# Editing a minibinder against the sigma factor SigV

The surface this binder covers on SigV, an RNA polymerase sigma factor from Bacillaceae, is almost entirely helical. Aromatic and aliphatic side chains run through it, with acidic and basic residues around them. The 67-residue minibinder lays two helices across this face.

Target sequence: MDHISLVKKAINGNEKAFESLVKIESEKLYKTAFLYVGNKDDALDVLQETIYKAFISVDQVKQPQFFSTWLTKILIRTAYDVIRRRKKIVLDGKKHGSGSHASF

Starting binder: EEEEEEEERRRREFALLMYEVYVRMARRLIRKIEKAPEGSEEYYRLVSIFARFYRIFTRAIESILNQ

Predicted starting complex, target first:
Amino acid sequence: MDHISLVKKAINGNEKAFESLVKIESEKLYKTAFLYVGNKDDALDVLQETIYKAFISVDQVKQPQFFSTWLTKILIRTAYDVIRRRKKIVLDGKKHGSGSHASF
Amino acid sequence: EEEEEEEERRRREFALLMYEVYVRMARRLIRKIEKAPEGSEEYYRLVSIFARFYRIFTRAIESILNQ
Repeated sequence: MDHISLVKKAINGNEKAFESLVKIESEKLYKTAFLYVGNKDDALDVLQETIYKAFISVDQVKQPQFFSTWLTKILIRTAYDVIRRRKKIVLDGKKHGSGSHASF
Repeated sequence: EEEEEEEERRRREFALLMYEVYVRMARRLIRKIEKAPEGSEEYYRLVSIFARFYRIFTRAIESILNQ
């Protein structure tokens, strides 16, 4: 059973095919996410969100041979969203500690 | 035998990874379902997605551990 055949089935709504693709891709996706975000908790958040986004939009993959690239693009975009959320939390933390009421 | 023990440990770690991903996804989906208007199309769509992910991850984890 080849990878392209699994992708074609997943595009058509086959649940077991999508399950197989998740098993095939998840470790590499996790390692990639970890490289971007630098810790396990955020990498798991990136991975779960990537899988969710892929599931709801896999039927948009026009060329099955590009599935892994398509999936990696979702992962990278998701990683930047997580990084941005982390920066917002840090900035909000500075605001609370030194915001409009912070006179050291 | 050492290779078999090490490979089984890697399988357990991979299964744990899938479980941790699933728990986070389930938590996110539950929150989305709670915010959706009860009886709405969005509510039923989210419940369906949740059920499908439950099946996907449960089968994946079982498959990994039973190899």

All structures and binding effects described here come from prediction, not from laboratory measurement. Each design is compared with the parent sequence, meaning the best one so far, and edits always refer to binder residues.

## Arg24→Tyr/Arg52→Glu

This design ranks far worse than the parent sequence, and the model cannot place it reliably. In the parent, Arg24 on the first helix forms salt bridges with target Asp41 and Asp45, while Arg52 on the second pairs with target Glu15. Tyrosine gives up the charge, and glutamate would put acid beside acid, so either edit could be responsible.

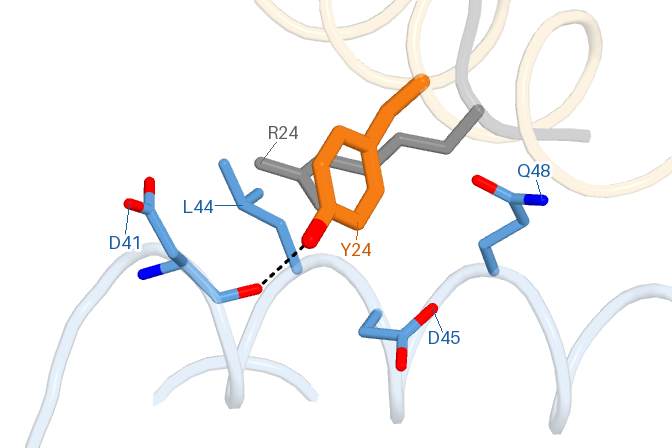
Arg24→Tyr near target Asp41, Leu44, Asp45 and Gln48, with the old side chain gray, the new one orange and target residues blue. Each close-up shows one of several predicted models, with close polar atoms joined by dashes; a bond that most other predictions lack is treated as absent in the text.

## Arg28→Ser/Ile49→Val

The pair is inferior by the score. Arg28, on the first helix, pairs with target Glu49 and leans on Tyr52, whereas the short serine only grazes target Gln48. On the second helix, Val49 keeps isoleucine's contact with target Phe55 and adds the target's Tyr52 and Ile56. Binder Glu20 and Arg24 also lose salt bridges, so weaker charge pairing may outweigh that extra packing.

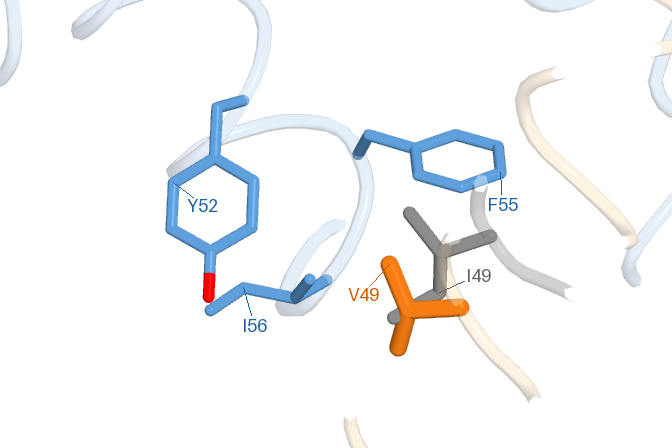
Ile49→Val beside target Tyr52, Phe55 and Ile56.

## Met25→Gln/Arg28→Glu

These edits are predicted to destabilize the complex severely, leaving no trustworthy binding mode. Met25 normally nestles among target Gln48, Ile51 and Tyr52, a largely nonpolar spot where an amide probably fits poorly. Glu28, meanwhile, would face the negative charge of target Glu49.

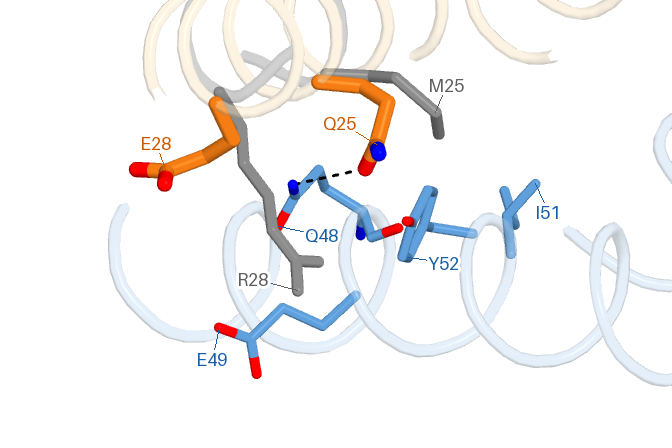
Met25→Gln/Arg28→Glu with target Gln48, Glu49, Ile51 and Tyr52.

## Leu46→Ile/Ile56→His

The design ranks much worse. On the second helix, position 46 loses a marginal contact with target Tyr52. His56 touches target Glu15, Glu19 and Phe55 as isoleucine does, and adds a hydrogen bond to Glu19. However, binder Arg28 and Phe53 leave target Tyr52, Arg28 approaches the like-charged target Arg85, and binder Glu20 loses its salt bridge. Those shifts may cost more than the hydrogen bond returns.

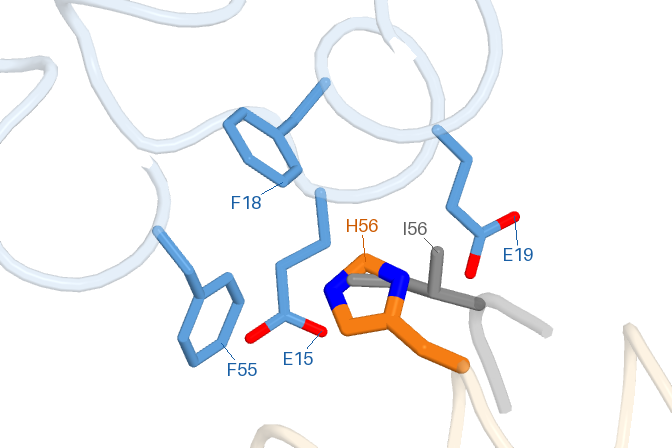
Ile56→His among target Glu15, Phe18, Glu19 and Phe55.

## Arg24→Phe/Phe53→Ile

By the score this design is far inferior, and its position on the target is uncertain. Phe24 cannot pair with the target's aspartates, and its ring may be awkward beside target Leu44 and Gln48. Ile53 replaces a second-helix ring that rests against target Tyr52 and Phe55. The two effects cannot be separated.

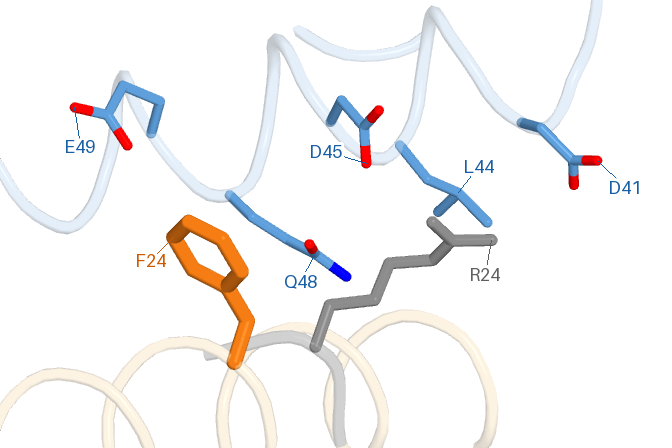
Arg24→Phe near target Asp41, Leu44, Asp45, Gln48 and Glu49.

## Arg52→Leu/Arg55→Lys

The ranking is essentially unchanged, so the parent sequence stays. Leu52 gives up the salt bridge to target Glu15 but still lies against that residue and Phe55. Lys55 preserves its own position's bridge to Glu15. Arg52's charge therefore looks dispensable, at least while neighboring basic residues remain.

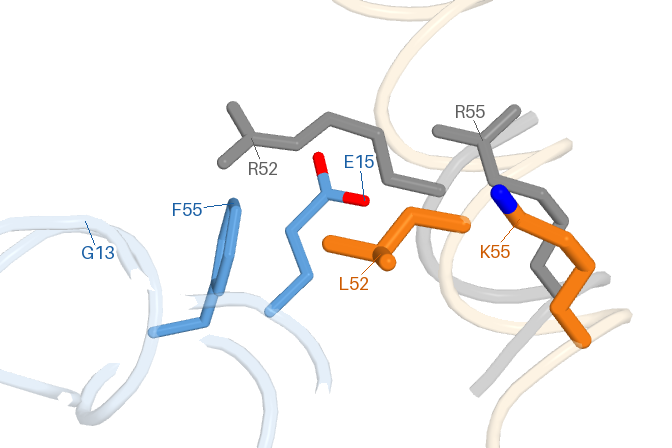
Arg52→Leu/Arg55→Lys with target Gly13, Glu15 and Phe55.

## Leu17→Gln/Glu20→Ile

A large destabilization is predicted, with no dependable arrangement of the complex. In the parent's first helix, Leu17 covers target Tyr30, and Glu20 pairs with target Lys40 while touching Leu44. The edits put a polar group at the aromatic contact and a branched, nonpolar one at the charged contact, and either could hurt.

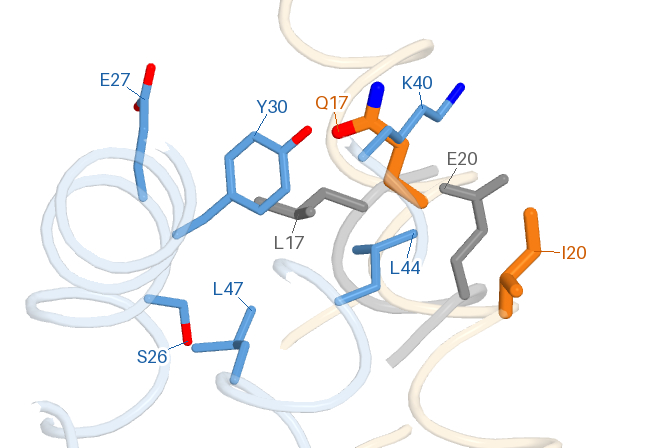
Leu17→Gln/Glu20→Ile near target Ser26, Glu27, Tyr30, Lys40, Leu44 and Leu47.

## Ile49→Phe/Arg59→His

This combination ranks far below the parent. Phe49 spreads over target Tyr52, Phe55 and Ile56, but binder Phe53 and Phe57 lose packing contacts, perhaps displaced by the larger ring. Further along the second helix, His59 merely brushes target Lys16 and Glu19, where arginine forms salt bridges with Glu15 and Glu19.

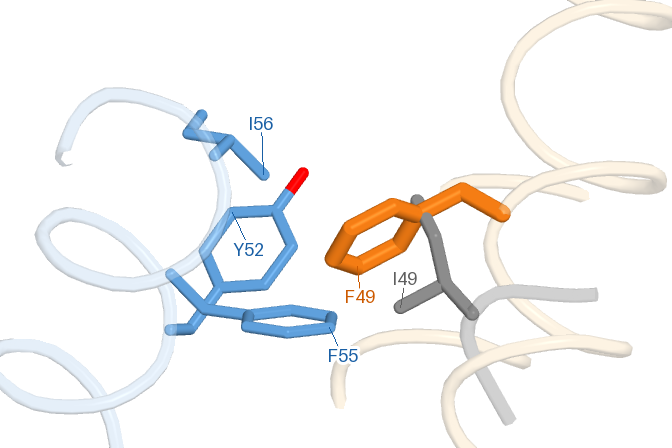
Ile49→Phe against target Tyr52, Phe55 and Ile56.

## Phe14→Ile/Phe57→Arg

Here the complex is predicted to be less stable. On the first helix, Phe14 spans target Lys23 and Glu27, and the smaller isoleucine retains only Glu27. On the second, Phe57 touches target Ile51, a nonpolar partner with little to offer arginine, which makes no lasting contact. Lost aromatic coverage is a plausible cause.

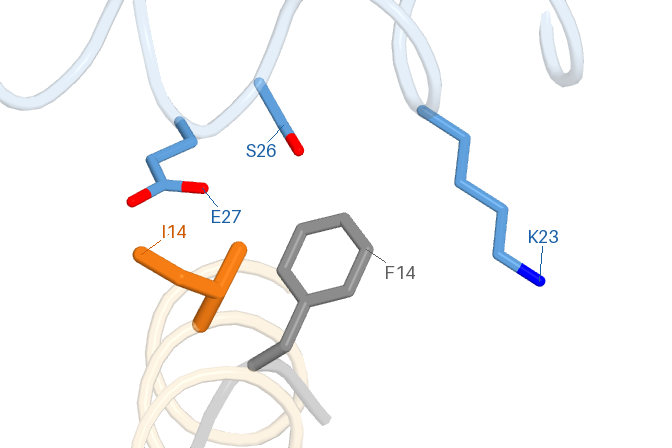
Phe14→Ile beside target Lys23, Ser26 and Glu27.

## Leu29→Met/Phe53→Arg

The result is far inferior by the score, and no convincing complex emerges. Leu29, on the first helix, and Phe53 both lie against target Tyr52 in the parent. Methionine is a mild substitution, so the charge introduced beside target Tyr52 and Phe55 is the likelier problem, though it is not tested alone.

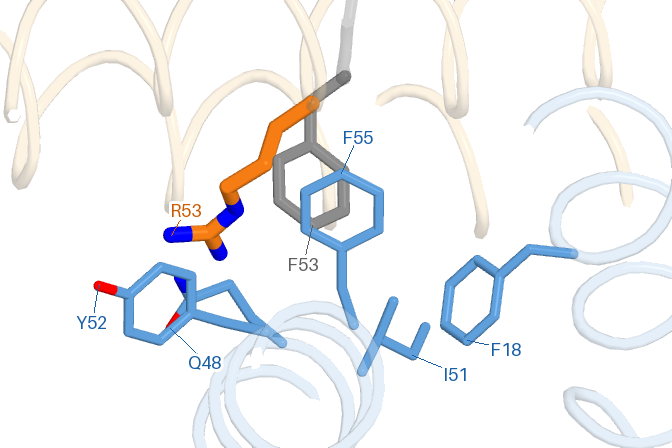
Phe53→Arg near target Phe18, Gln48, Ile51, Tyr52 and Phe55.

## Lys32→Tyr/Arg55→Tyr

This design also ranks much worse. Neither tyrosine engages the target consistently. Lys32, on the first helix, has only a glancing contact with target Tyr52 to lose, but Arg55 has a salt bridge to target Glu15. Binder Arg59 loses its bridge to Glu15 too, suggesting that this acid needs positive partners.

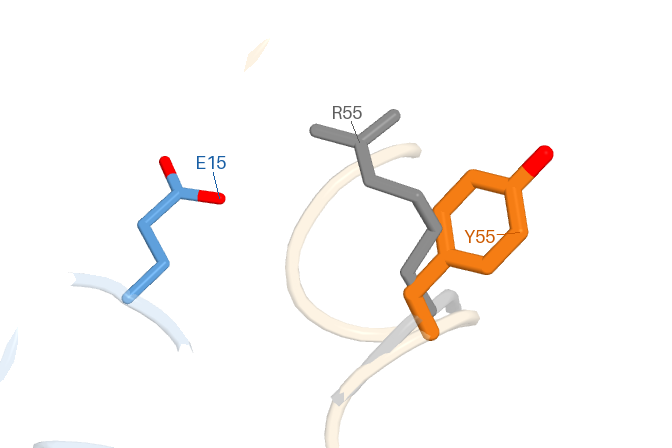
Arg55→Tyr near target Glu15.

## Met25→Tyr/Phe53→Met

The edits are predicted to destabilize the complex greatly, and the binder has no reliable placement. A rigid tyrosine may not fit where Met25 bends between target Gln48, Ile51 and Tyr52. Met53 simultaneously removes a ring from beside target Tyr52 and Phe55.

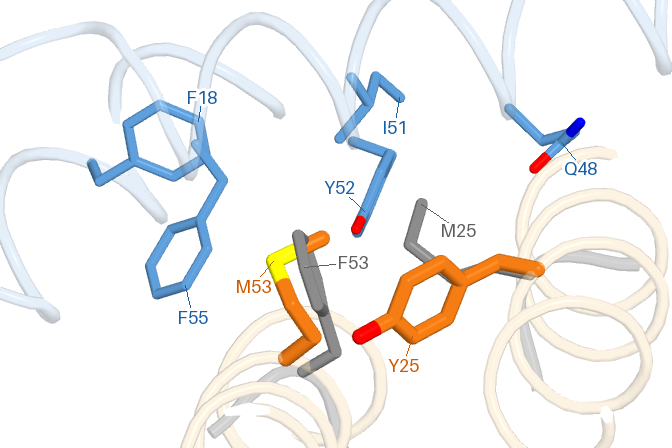
Met25→Tyr/Phe53→Met with target Phe18, Gln48, Ile51, Tyr52 and Phe55.

## Arg24→Leu/Phe53→Leu

This design ranks far better, and both edits enter the parent sequence. Leu24 drops the salt bridges to target Asp41 and Asp45 while staying against Leu44 and Gln48. Leu53 keeps target Phe55 but releases Tyr52. Elsewhere, binder Ile56 reaches target Phe18 and binder Ile64 reaches target Lys23.

The contacts alone do not explain so large a gain. Compact leucines, which also favor helices, may let the binder seat better, but neither can be credited individually. The result does suggest that losing Arg24's charge is not enough to account for the earlier aromatic designs.

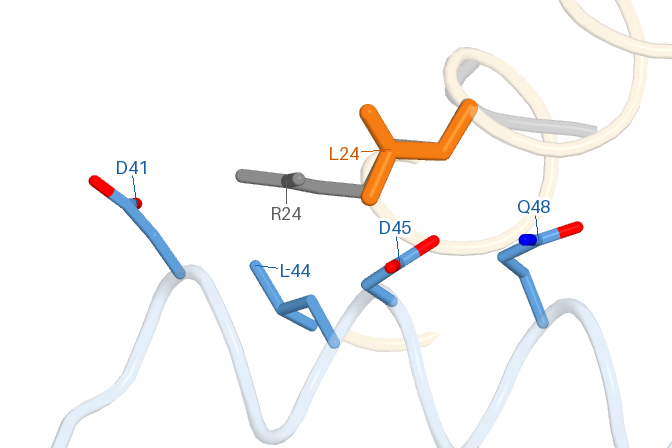
Arg24→Leu beside target Asp41, Leu44, Asp45 and Gln48.

## Tyr54→Gly/Ala60→Leu

The pair is superior by the score and is carried forward. Position 54, on the second helix, has no persistent target contact before or after. Leu60 keeps alanine's backbone hydrogen bond to target Glu19 and its contact with Lys23, and now reaches target Val22. Binder Arg10 also gains a salt bridge with target Glu27. The added nonpolar packing is an attractive explanation, although an indirect effect of glycine cannot be excluded.

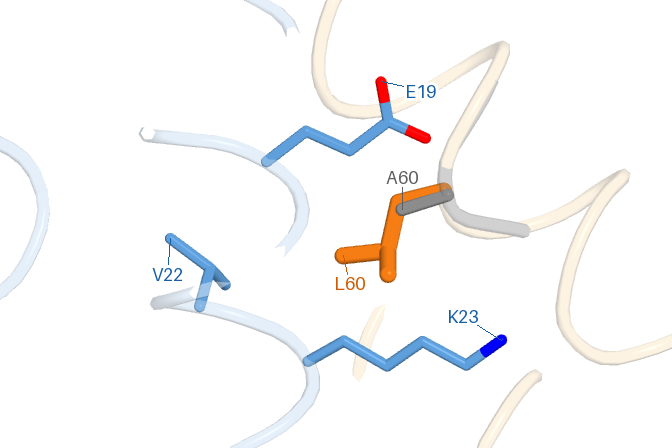
Ala60→Leu against target Glu19, Val22 and Lys23.

## Leu24→Ile/Ile49→Phe

Against the updated parent, this design is far inferior by the score. Ile24 touches target Leu44 and Gln48 just as leucine does. Phe49 keeps target Phe55 and Ile56 but loses Tyr52, which binder Lys32 also leaves. Both designs containing Phe49 fare badly, hinting that the ring is too bulky, though isoleucine's branching near the backbone could matter at position 24.

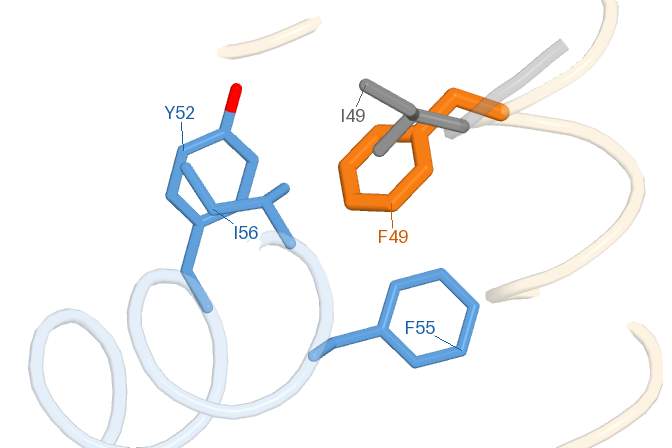
Ile49→Phe with target Tyr52, Phe55 and Ile56.

## Met25→Tyr/Ile56→Arg

The ranking falls sharply, and the model finds no credible docking. Tyr25 again replaces the flexible methionine beside target Ile51 and Tyr52. Arg56 might seem suited to target Glu15 and Glu19, but this position also lies against target Phe55, where a charge may be unwelcome.

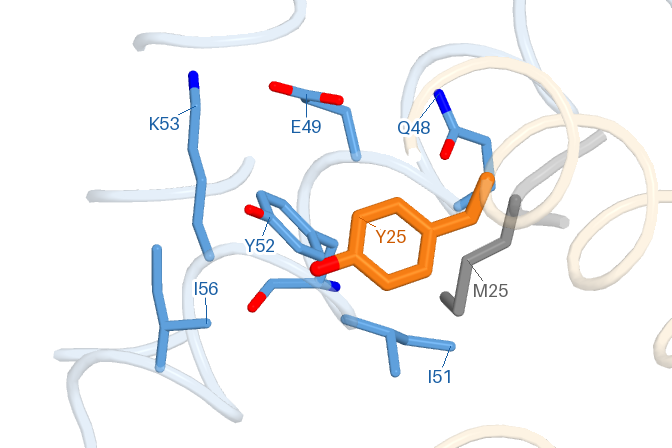
Met25→Tyr laid onto the earlier design's pose, with target Gln48, Glu49, Ile51, Tyr52, Lys53 and Ile56.

## Ile56→Met/Leu60→Ile

This design ranks about level with the parent, which is retained. Met56 trades target Glu15 and Phe55 for Phe18 and Val22, keeping Glu19. Ile60 still touches target Glu19, Val22 and Lys23, though without the backbone hydrogen bond. This patch seems to accept different nonpolar shapes.

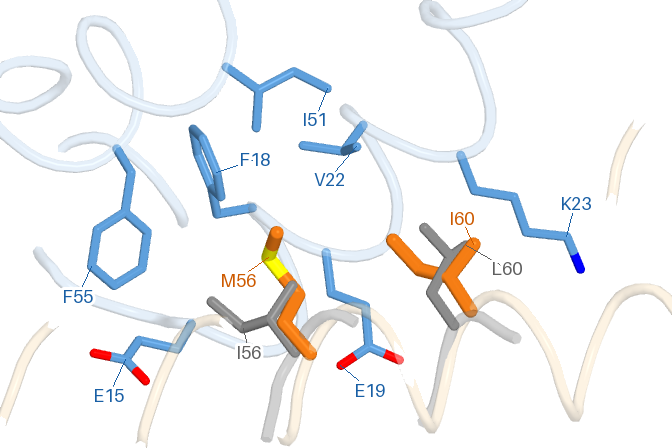
Ile56→Met/Leu60→Ile among target Glu15, Phe18, Glu19, Val22, Lys23, Ile51 and Phe55.

## Glu20→Leu/Lys32→Arg

Predicted stability hardly moves, and neither edit is kept. Leu20 loses the salt bridge to target Lys40 but stays on Leu44. Arg32 remains against target Tyr52 and gains a bridge to target Glu49. The changes may offset each other, or both may matter little.

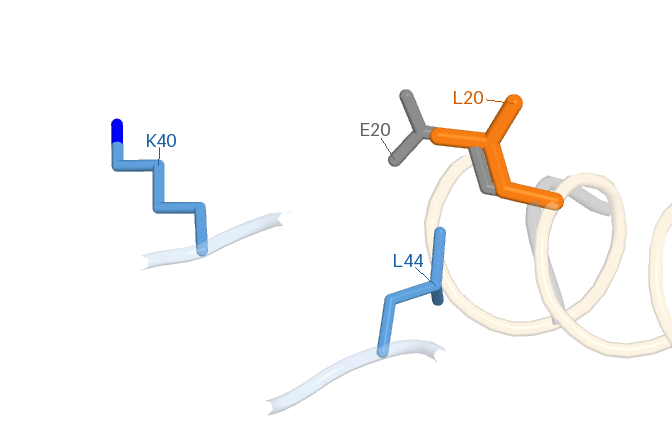
Glu20→Leu beside target Lys40 and Leu44.

## The resulting binder

The best design overall carries Arg24→Leu/Phe53→Leu/Tyr54→Gly/Ala60→Leu. It ranks far better than the starting binder, and its interface is predicted with confidence.

Final binder: EEEEEEEERRRREFALLMYEVYVLMARRLIRKIEKAPEGSEEYYRLVSIFARLGRIFTRLIESILNQ

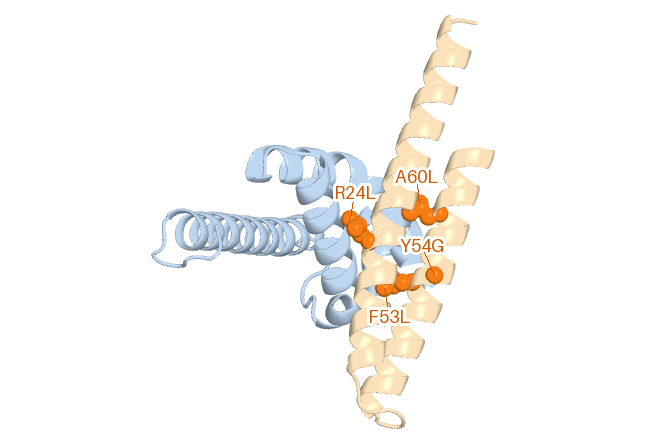
The whole final complex, with the target pale blue, the binder pale orange and side chains that differ from the start as orange spheres.

## What SigV wants from a binder

The predictions favor a nonpolar center of moderately sized side chains. On the binder's first helix, that means Leu24 against target Leu44 and Gln48, and Met25 against target Ile51 and Tyr52, supported by Phe14, Leu17, Val21 and Leu29. On the second, binder Ile49, Leu53 and Ile56 cover target Phe55, binder Phe57 meets target Ile51, and an aliphatic residue at 60 reaches target Val22.

Around that center, the predictions favor positive charge at binder positions 55 and 59, facing target Glu15 and Glu19, and keeping Arg28 near the target's acids. The salt bridges from positions 20, 24 and 52 appear negotiable.

Designs rank poorly with aromatic rings at binder positions 24, 25 or 49, polar or charged replacements at 17, 25, 53, 56 or 57, or glutamates facing target acids. Because every edit comes with a partner, these are patterns to avoid rather than proven effects of single residues.